# Substitutions in a nanobody against a DUF4326 protein

The target was a DUF4326 domain-containing protein from Micromonospora.

Target sequence: MTATTTLPKRIQRRRVKGWRKPANTVIVDRTSHYGNPFKIADAIANGFADNEHDARKACLTAFDEWLDGEDDYSSVEPERRQRILDDLHLLAGKDLACPCAPGDPCHGDSLILRAAHLVVKAVTA

Starting nanobody, numbered sequentially along the chain: QLQLVESGGGLVQAGGSMRLSCAASRNIDRHRVGWHRQAPGKQRELVAKIVNGGIYYADSVKGRFTISRDNTKNTVYLQMNSLKVEDTAVYYCAALPHIYSLTYWGQGTQVTVSS

Computed backbone of the complex, before any changes:
């Protein structure tokens, strides 16, 4: 019997000093290049959302449109966008850690799906 | 390069109605789109905005003005009812593609409410 294989999941990075990254885990918050460049506070300040809940959704949408290469995003951190795309395969099969609470909209969920989709695409090509 | 063109302004009697249109040169479905106005000697103020179905109205127009959009025509509307002399202003359409982009502005359309 194959060992129990769990699907990649998002895990919460603890805010305490000395928190240790679990095995088979990649940190994807803003301490790494995988971080979401679209900040909740800026979404509120620029009038794109009126509360934190809607701002989280707006920042996630912006993250996805940015990675998809939508034209309006061409001036937003283009080198880091390319690094994420180049390194996306390294996230396949890995849990992703960020400070976001379980159940909150998070770019880590998008990265999990994108890495999985990349593997499917490679197998079916 | 997003172009915004306002239309529908003009002269109207107090108590009347008017509908402003803002035609965009490309798809604005996910943009923050709003109407602002500037009366003589006053600062430009936000009147109404729409982003992903969330709608805001300034207190001074709530219940009288309605913002809406037709994504098939890349157009946003401001229906203005029960107009007051105090609503006299140049009305500007504005669009923000994402939270870090610059705001695109139209040239404005004059609304004059006479008593």
């Amino acid at each position: 019997m194959t060992a129990t294989t769990t699907l990649p999941k998002r895990i919460q990075r603890r805010r305490v000093k000395g928190w240790r990254k679990p095995a088979n885990t990649v940190i994807v918050d803003r301490t790494s290049h995988y971080g979401n460049p679209f900040k909740i506070a800026d979404a509120i300040a620029n009038g794109f959302a009126d509360n934190e809940h809607d701002a989280r959704k707006a920042c996630l949408t912006a993250f996805d449109e940015w990675l998809d290469g939508e034209d309006d995003y061409s001036s937003v951190e283009p080198e880091r966008r390319q690094r994420i795309l180049d390194d996306l395969h390294l996230l396949a099969g890995k849990d992703l850690a960020c400070p976001c609470a379980p159940g909150d909209p998070c770019h880590g969920d998008s990265l999990i799906l994108r890495a999985a989709h990349l593997v499917v695409k490679a197998v079916t090509a | 390069q997003l172009q915004l063109v306002e239309s529908g302004g003009g002269l109207v009697q107090a108590g009347g109605s008017m509908r402003l249109s803002c035609a965009a040169s490309r798809n604005i479905d996910r943009h923050r789109v709003g109407w602002h106005r500037q009366a003589p000697g006053k600062q430009r103020e936000l009147v109404a905005k729409i982003v992903n179905g969330g709608i805001y109205y300034a207190d001074s127009v709530k219940g009288r003005f309605t913002i809406s959009r037709d994504n098939t025509k890349n157009t946003v509307y401001l229906q203005m009812n029960s107009l007051k002399v105090e609503d006299t202003a140049v009305y500007y359409c504005a669009a923000l593609p994402h939270i870090y982009s610059l705001t695109y502005w139209g040239q404005g359309t004059q609304v004059t409410v006479s008593s």

All structures and outcomes described here were predicted by computation, and none was measured.

## Step 1: R32T

R32T in the binder was expected to lower affinity for the target. Arg32, in the binder's CDR1 loop, had lain against Gly47 and Phe48 in a target loop. Threonine still touched Phe48 but no longer reached Gly47, suggesting that a short side chain covered this surface less well. The starting design remained the running best.

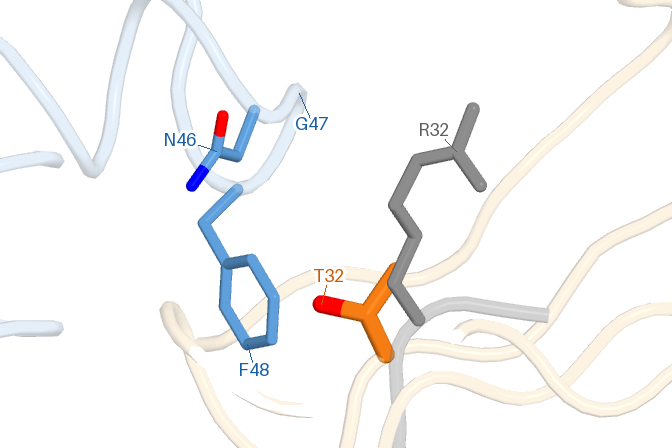
R32T beside target Asn46, Gly47 and Phe48, with the old side chain in gray, the new one in orange and target residues in blue. Here and below, any dashes link polar atoms that lie close in one sampled model; the discussion ignores those that don't recur across predictions.

## Step 2: R30Y, V51W and L96E

Given R30Y, V51W and L96E, binding was predicted to be greatly diminished. In the binder, Arg30 of CDR1 had formed a salt bridge with target Glu65, while Val51 of CDR2 and Leu96 of CDR3 had rested on target Phe48. The variant could not be placed reliably on the target. Losing the charge pair, adding a bulky ring or putting a carboxylate beside Phe48 could each have contributed. None of the substitutions was kept.

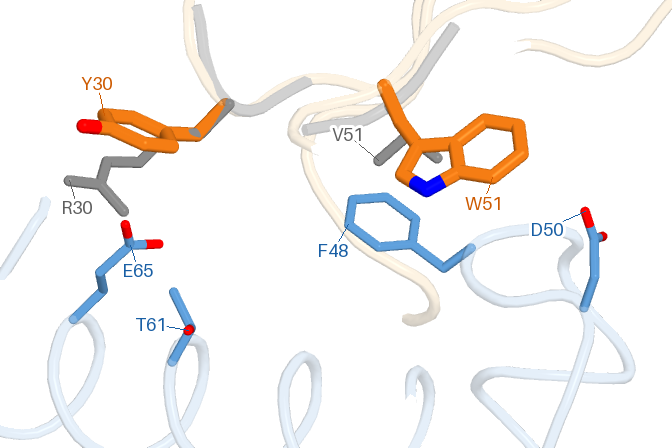
R30Y and V51W, with the variant laid onto the earlier design's pose, near target Phe48, Asp50, Thr61 and Glu65.

## Step 3: R26K, R32S and P97G

The binder with R26K, R32S and P97G was a weaker predicted hit than the running best. Its Arg26, in CDR1, had paired with target Asp72, whereas lysine found no lasting partner. Ser32 kept target Phe48 but lost Gly47, as threonine had. In CDR3, Pro97 had leaned on target Asp72, and glycine only grazed Phe48, Asp72 and Tyr73. Contact thinned at every substituted site, so no single cause stood out, and the variant was dropped.

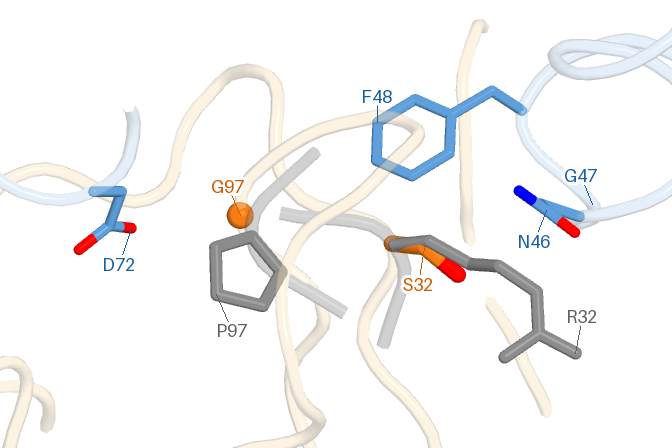
R32S and P97G near target Asn46, Gly47, Phe48 and Asp72.

## Step 4: Y100A

Against the running best, Y100A was predicted to leave the nanobody a poorer binder. Its Tyr100, in CDR3, had hydrogen-bonded to target Asp42 and to the backbone of Pro37 and Lys39, while lying against Phe38 and Asp42. Alanine retained only the Phe38 contact, and binder Lys49 also lost its hydrogen bond to the backbone of target Gly47. New packing by binder Leu96 on target Asn46, and by binder Ile99 on target Ala58, apparently did not compensate. Tyrosine stayed.

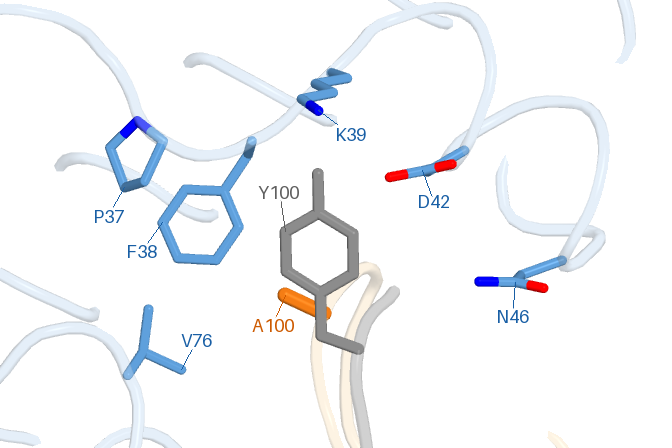
Y100A among target Pro37, Phe38, Lys39 and Asp42.

## Step 5: Y100R

When the binder took on Y100R, its predicted engagement with the target was enhanced. Arginine gave up tyrosine's bonds to target Lys39 and Asp42 but kept the Pro37 backbone bond and the Phe38 contact. It also lay along target Val76 and Glu77 and formed a salt bridge with the latter. A long aliphatic stem ending in a positive charge seemed well suited to hydrophobic residues bordered by an acid.

Elsewhere, binder His31 gained a hydrogen bond to target Asp72, and binder Leu96 and Ile99 met target Asn46 and Ala58, respectively. This variant became the running best.

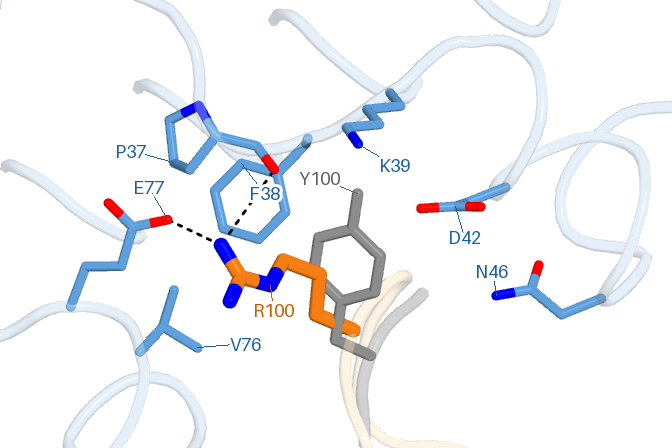
Y100R among target Pro37, Phe38, Asp42, Val76 and Glu77.

## Step 6: H98K

H98K in the binder was expected to lower affinity sharply. Binder His98, in CDR3, had nestled against target Asp72 and Tyr73 and hydrogen-bonded to the Asp72 backbone. With lysine, no dependable binding arrangement emerged. A flexible, charged chain was probably a poor replacement for a flat ring here, even with an acidic residue nearby. The substitution was discarded.

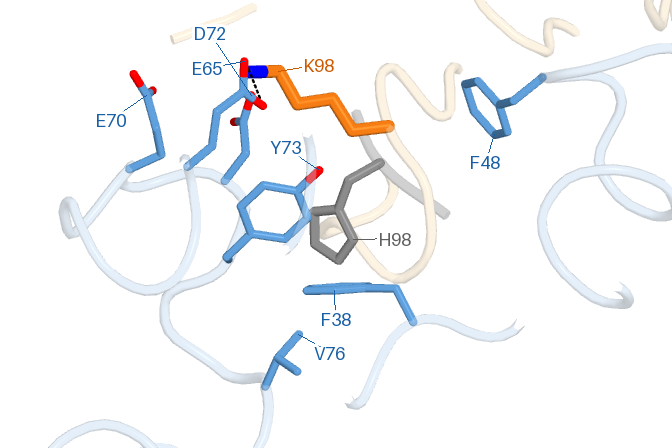
H98K near target Phe38, Phe48, Asp72 and Tyr73.

## Step 7: R32M

Given R32M, modelled binding was essentially unaltered. In the running best, binder Arg32 touched target Gly47 and Phe48 and also hydrogen-bonded to the Asn46 backbone. Methionine lost that bond but preserved the packing. Set beside the threonine result, this suggested that side-chain length mattered more here than charge. With no clear gain, arginine was retained.

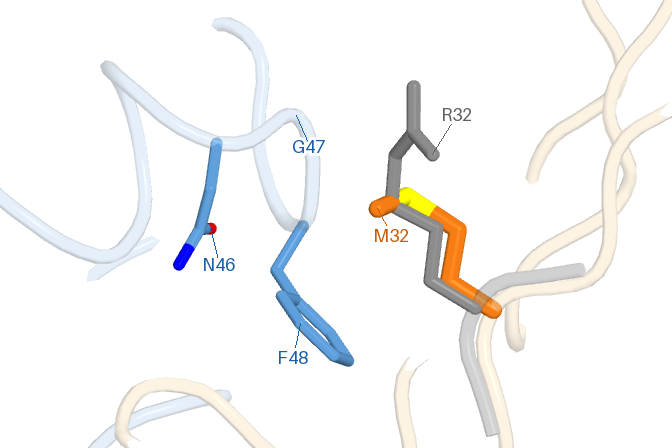
R32M beside target Asn46, Gly47 and Phe48.

## Step 8: H98A

The binder with H98A was computed to be a far weaker hit than the running best. Alanine touched only target Tyr73, losing histidine's hold on Asp72. The change spread to CDR1, where binder Arg30, His31 and Arg32 lost their polar links to target Glu65, Asp72 and Asn46, respectively. Binder Ser101, Leu102 and Tyr104 picked up contacts with target Asp72, but these did not rescue the design. The ring at position 98 seemed to help seat the wider interface, and alanine was rejected.

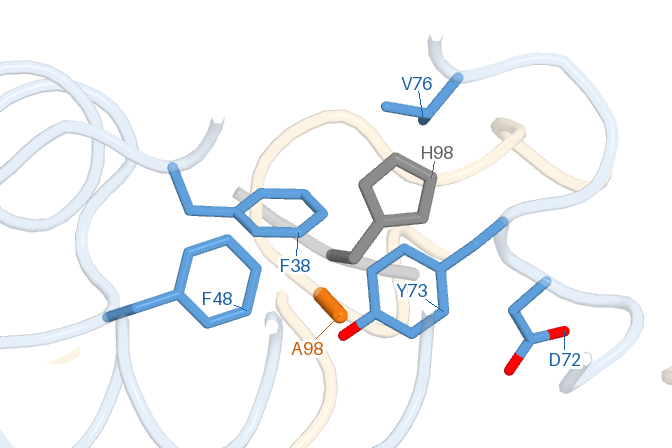
H98A near target Phe38, Phe48, Asp72 and Tyr73.

## Step 9: P97L, H98F and L102D

Against the running best, P97L, H98F and L102D together were predicted to make a better binder. The nanobody shifted on the target. Its Phe98 settled among target Phe38, Phe48 and Tyr73 and the helical residues Ala43, Ala58, Cys59 and Ala62, a largely hydrophobic pocket suited to a nonpolar ring. Binder Leu97 kept proline's contact with target Asp72 and added Glu70 and Tyr73. Where Leu102 had lacked a stable partner, binder Asp102 hydrogen-bonded to target Ser74 and Ser75 and made a backbone-to-backbone bond with Asp72.

Binder Ser101 now met target Asp72 and Tyr73, and binder Ile99 exchanged its backbone hydrogen bond to target Asn46 for packing. Binder Arg32 and Leu96 lost touch with target Gly47 and Asn46, respectively. Filling the pocket was a plausible source of the gain, but no substitution was tested alone. All three were carried forward.

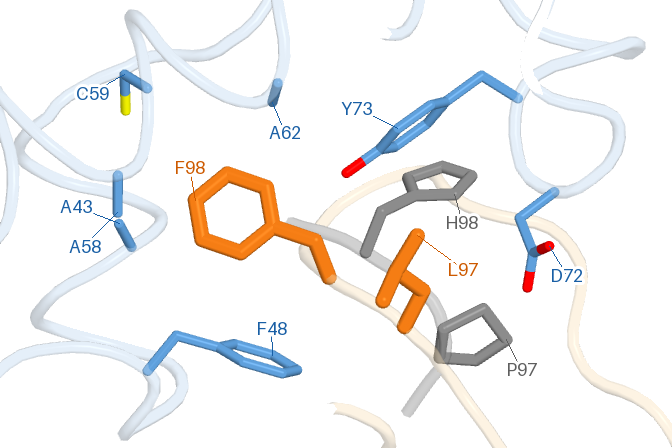
H98F and P97L among target Ala43, Phe48, Ala58, Cys59, Ala62, Asp72 and Tyr73.

## Step 10: S101I

With S101I, the binder's engagement with the target was predicted to be severely impaired. Its small Ser101, in CDR3, had sat against target Asp72 and Tyr73, and the isoleucine variant gave no trustworthy complex. There may have been too little room for a larger, branched side chain against that loop. Serine was kept.

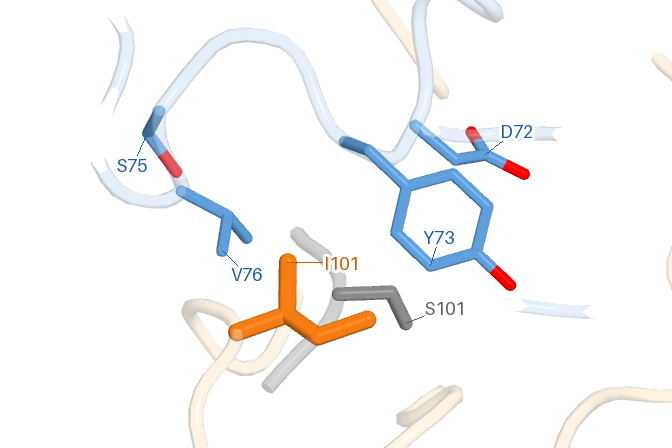
S101I beside target Asp72, Tyr73, Ser75 and Val76.

## Step 11: I99E

I99E in the binder was expected to leave affinity roughly intact. Ile99, in CDR3, had contacted target Phe38, Asp42, Ala43, Asn46 and Phe48. Glutamate still lay against Asp42 and Phe48 and added a hydrogen bond to Asn46, although its negative charge came close to that of Asp42. The new bond may have offset the repulsion and reduced packing. The running best kept isoleucine.

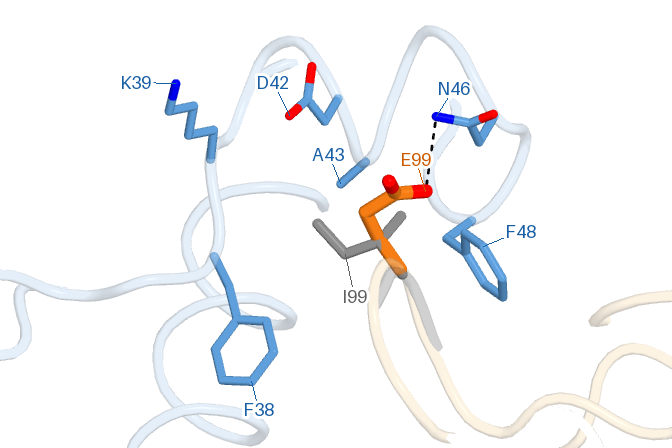
I99E among target Phe38, Asp42, Ala43, Asn46 and Phe48.

## Step 12: V51F

Given V51F, predicted binding improved. Binder Val51 had touched target Phe48 in the starting design but had no consistent contact in the running best. Phenylalanine reached Phe48 again, probably because its larger aromatic side chain spanned the gap from CDR2 and covered more nonpolar surface. V51F joined the running best.

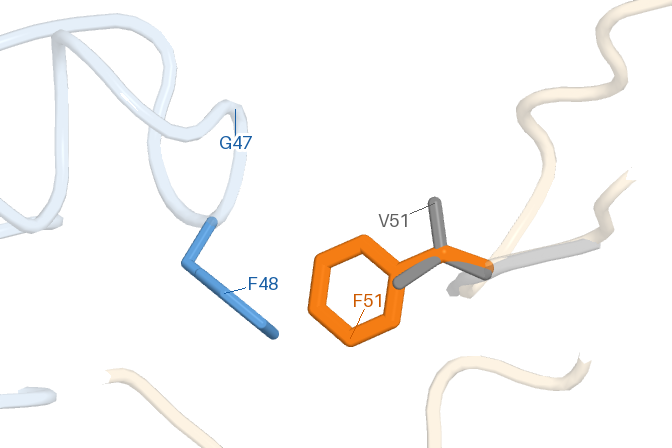
V51F beside target Gly47 and Phe48.

## Step 13: Y56D, L96Q and I99P

The binder with Y56D, L96Q and I99P was a much weaker predicted hit than the running best. Position 56, in CDR2, made no persistent contact before or after, and Gln96 still touched target Phe48. Pro99 kept only target Phe38 from isoleucine's broad footprint. Binder Arg100 also lost target Phe38, and binder Asp102 lost its bond to target Ser74. The contacts pointed toward proline, although this step could not separate the substitutions. All were dropped.

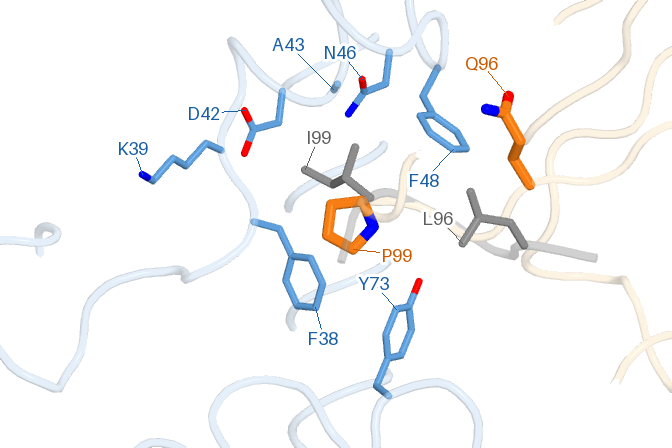
I99P and L96Q near target Phe38, Asp42, Asn46, Phe48 and Tyr73.

## Step 14: I99P

Against the running best, I99P alone was predicted to leave a far poorer binder. Where isoleucine had fitted against target Phe38, Phe48 and the helix bearing Ala43, the proline variant had no convincing placement. This substitution was therefore enough for a large loss without its partners from step 13. Since glutamate had been tolerated, the likely problem was proline's restriction of the CDR3 backbone. Isoleucine stayed.

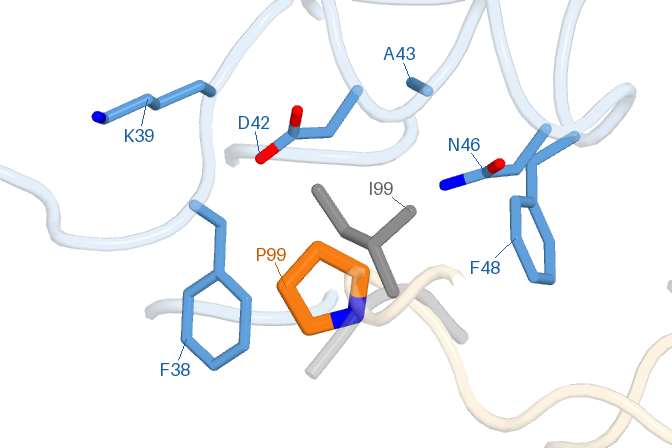
I99P among target Phe38, Asp42, Ala43, Asn46 and Phe48.

## Step 15: F51K, L96I and R100E

When the binder took on F51K, L96I and R100E, its modelled engagement was badly impaired. Binder Phe51 and Leu96 had both touched target Phe48, and binder Arg100 had paired with target Glu77. The variant's position was too uncertain to assign new contacts. Charge reversal beside Glu77 was one plausible cause and poorer packing around Phe48 another. The running best was unchanged.

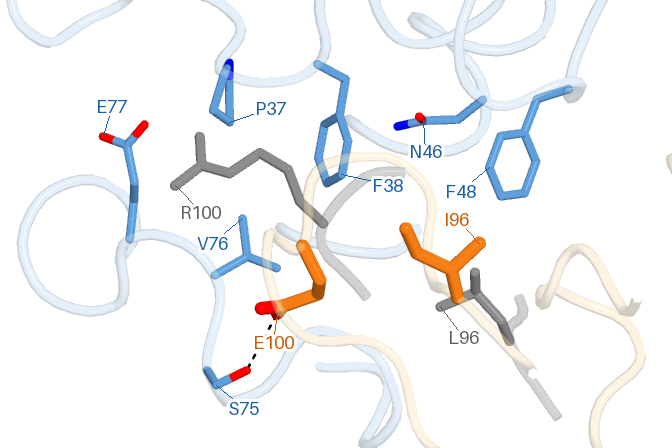
R100E and L96I near target Pro37, Phe38, Phe48, Val76 and Glu77.

## Step 16: R100K

R100K in the binder was expected to leave affinity about the same. Lysine preserved the salt bridge with target Glu77 and the contacts with Phe38 and Val76, and it touched Pro37 without arginine's hydrogen bond to that backbone. The bond thus appeared dispensable as long as a long, positive side chain remained. Arginine was retained.

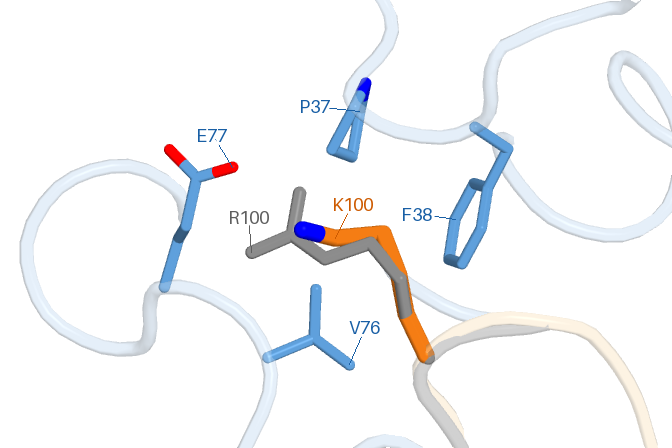
R100K beside target Pro37, Phe38, Val76 and Glu77.

## Step 17: H31F

Given H31F, computed binding was greatly diminished. Binder His31 had hydrogen-bonded to target Asp72. Phenylalanine could only rest against that residue, and binder Ser101 lost its own contact with it. Covering an aspartate with a nonpolar ring while removing its bonding partner is generally costly, which may explain the loss. Histidine stayed.

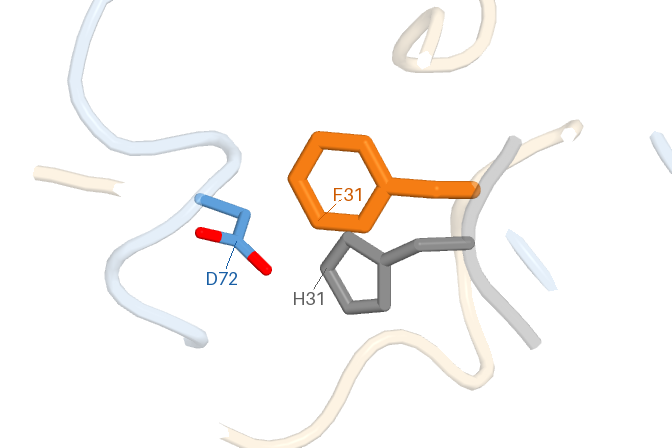
H31F beside target Asp72.

## Step 18: G54R

The binder with G54R was predicted to be a hit comparable to the running best. Its Gly54, in CDR2, had no regular target partner, whereas arginine formed a salt bridge with target Asp50. The contacts did not explain the lack of a gain, though charge pairs exposed to water often contribute little. The substitution was not adopted.

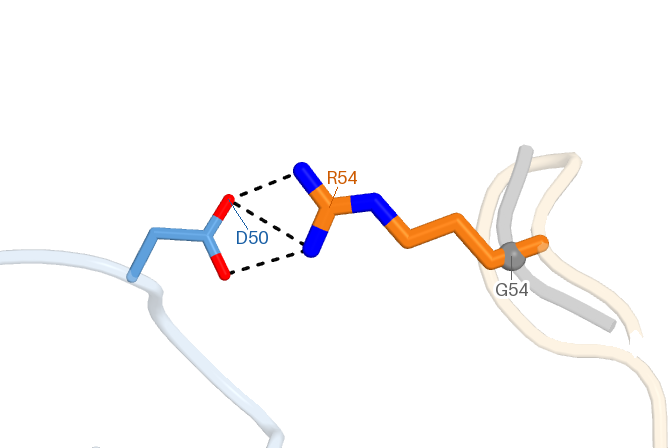
G54R beside target Asp50.

## Step 19: H31N, R32N and I99V

Against the running best, H31N, R32N and I99V were predicted to make a much poorer binder. Its Asn31 only brushed target Asp72, and binder Ser101 again lost contact there. Asn32 preserved both the bond to the target's Asn46 backbone and the Phe48 contact. Val99 held target Asp42, Ala43 and Phe48 but lost Phe38 and Asn46, while binder Phe51 gained target Gly47. The missing Asp72 hydrogen bond echoed step 17, but its share of the loss could not be isolated. The variant was set aside.

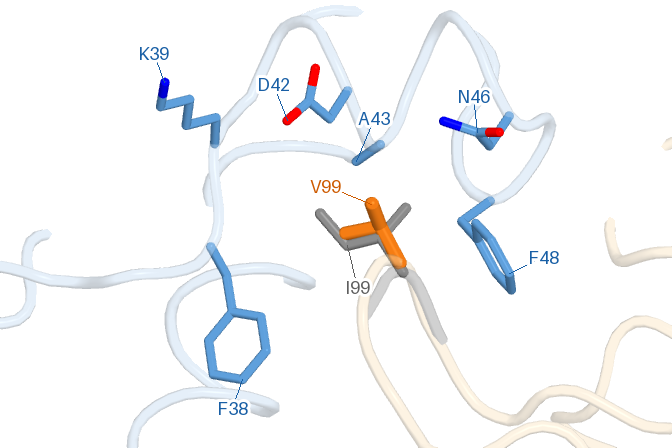
I99V among target Phe38, Asp42, Ala43, Asn46 and Phe48.

## The final design

The overall best was the design from step 12, carrying V51F, P97L, H98F, Y100R and L102D. It was predicted to bind far better than the starting nanobody, and its interface was modelled with confidence.

Final sequence: QLQLVESGGGLVQAGGSMRLSCAASRNIDRHRVGWHRQAPGKQRELVAKIFNGGIYYADSVKGRFTISRDNTKNTVYLQMNSLKVEDTAVYYCAALLFIRSDTYWGQGTQVTVSS

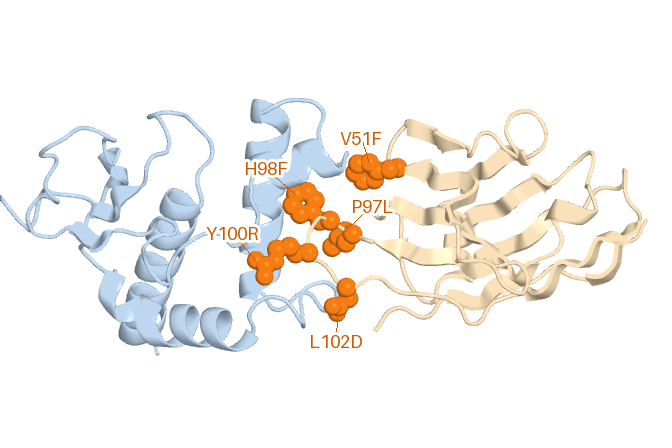
The whole final complex, with the target in pale blue, the binder in pale orange and the side chains that differ from the start as orange spheres.

## What this target wants from a binder

The predictions favored an interface carried by CDR3. Binder Phe98 filled the hydrophobic pocket lined by target Phe38, Phe48 and Tyr73, while binder Leu97 and Asp102 engaged the target loop from Glu70 to Ser75, although these three were supported only as a set. Binder position 100 did best with a long, positive side chain, arginine or lysine, reaching target Glu77. Position 99 accepted isoleucine or glutamate, and position 101 favored small serine over isoleucine.

Around that core, the predictions favored an aromatic ring at binder position 51 and a long side chain at 32, both against target Phe48, together with a hydrogen-bonding histidine at 31 for target Asp72. Binder Arg26 and Arg30 kept their salt bridges to target Asp72 and Glu65, and binder Leu96 its contact with target Phe48, but none was tested individually.

The binder changes to avoid, on these predictions, were lysine or alanine at 98, proline at 99, alanine at 100, isoleucine at 101, phenylalanine at 31 and threonine at 32. Acidic residues at 96 and 100 were also suspect, though they appeared only alongside other substitutions.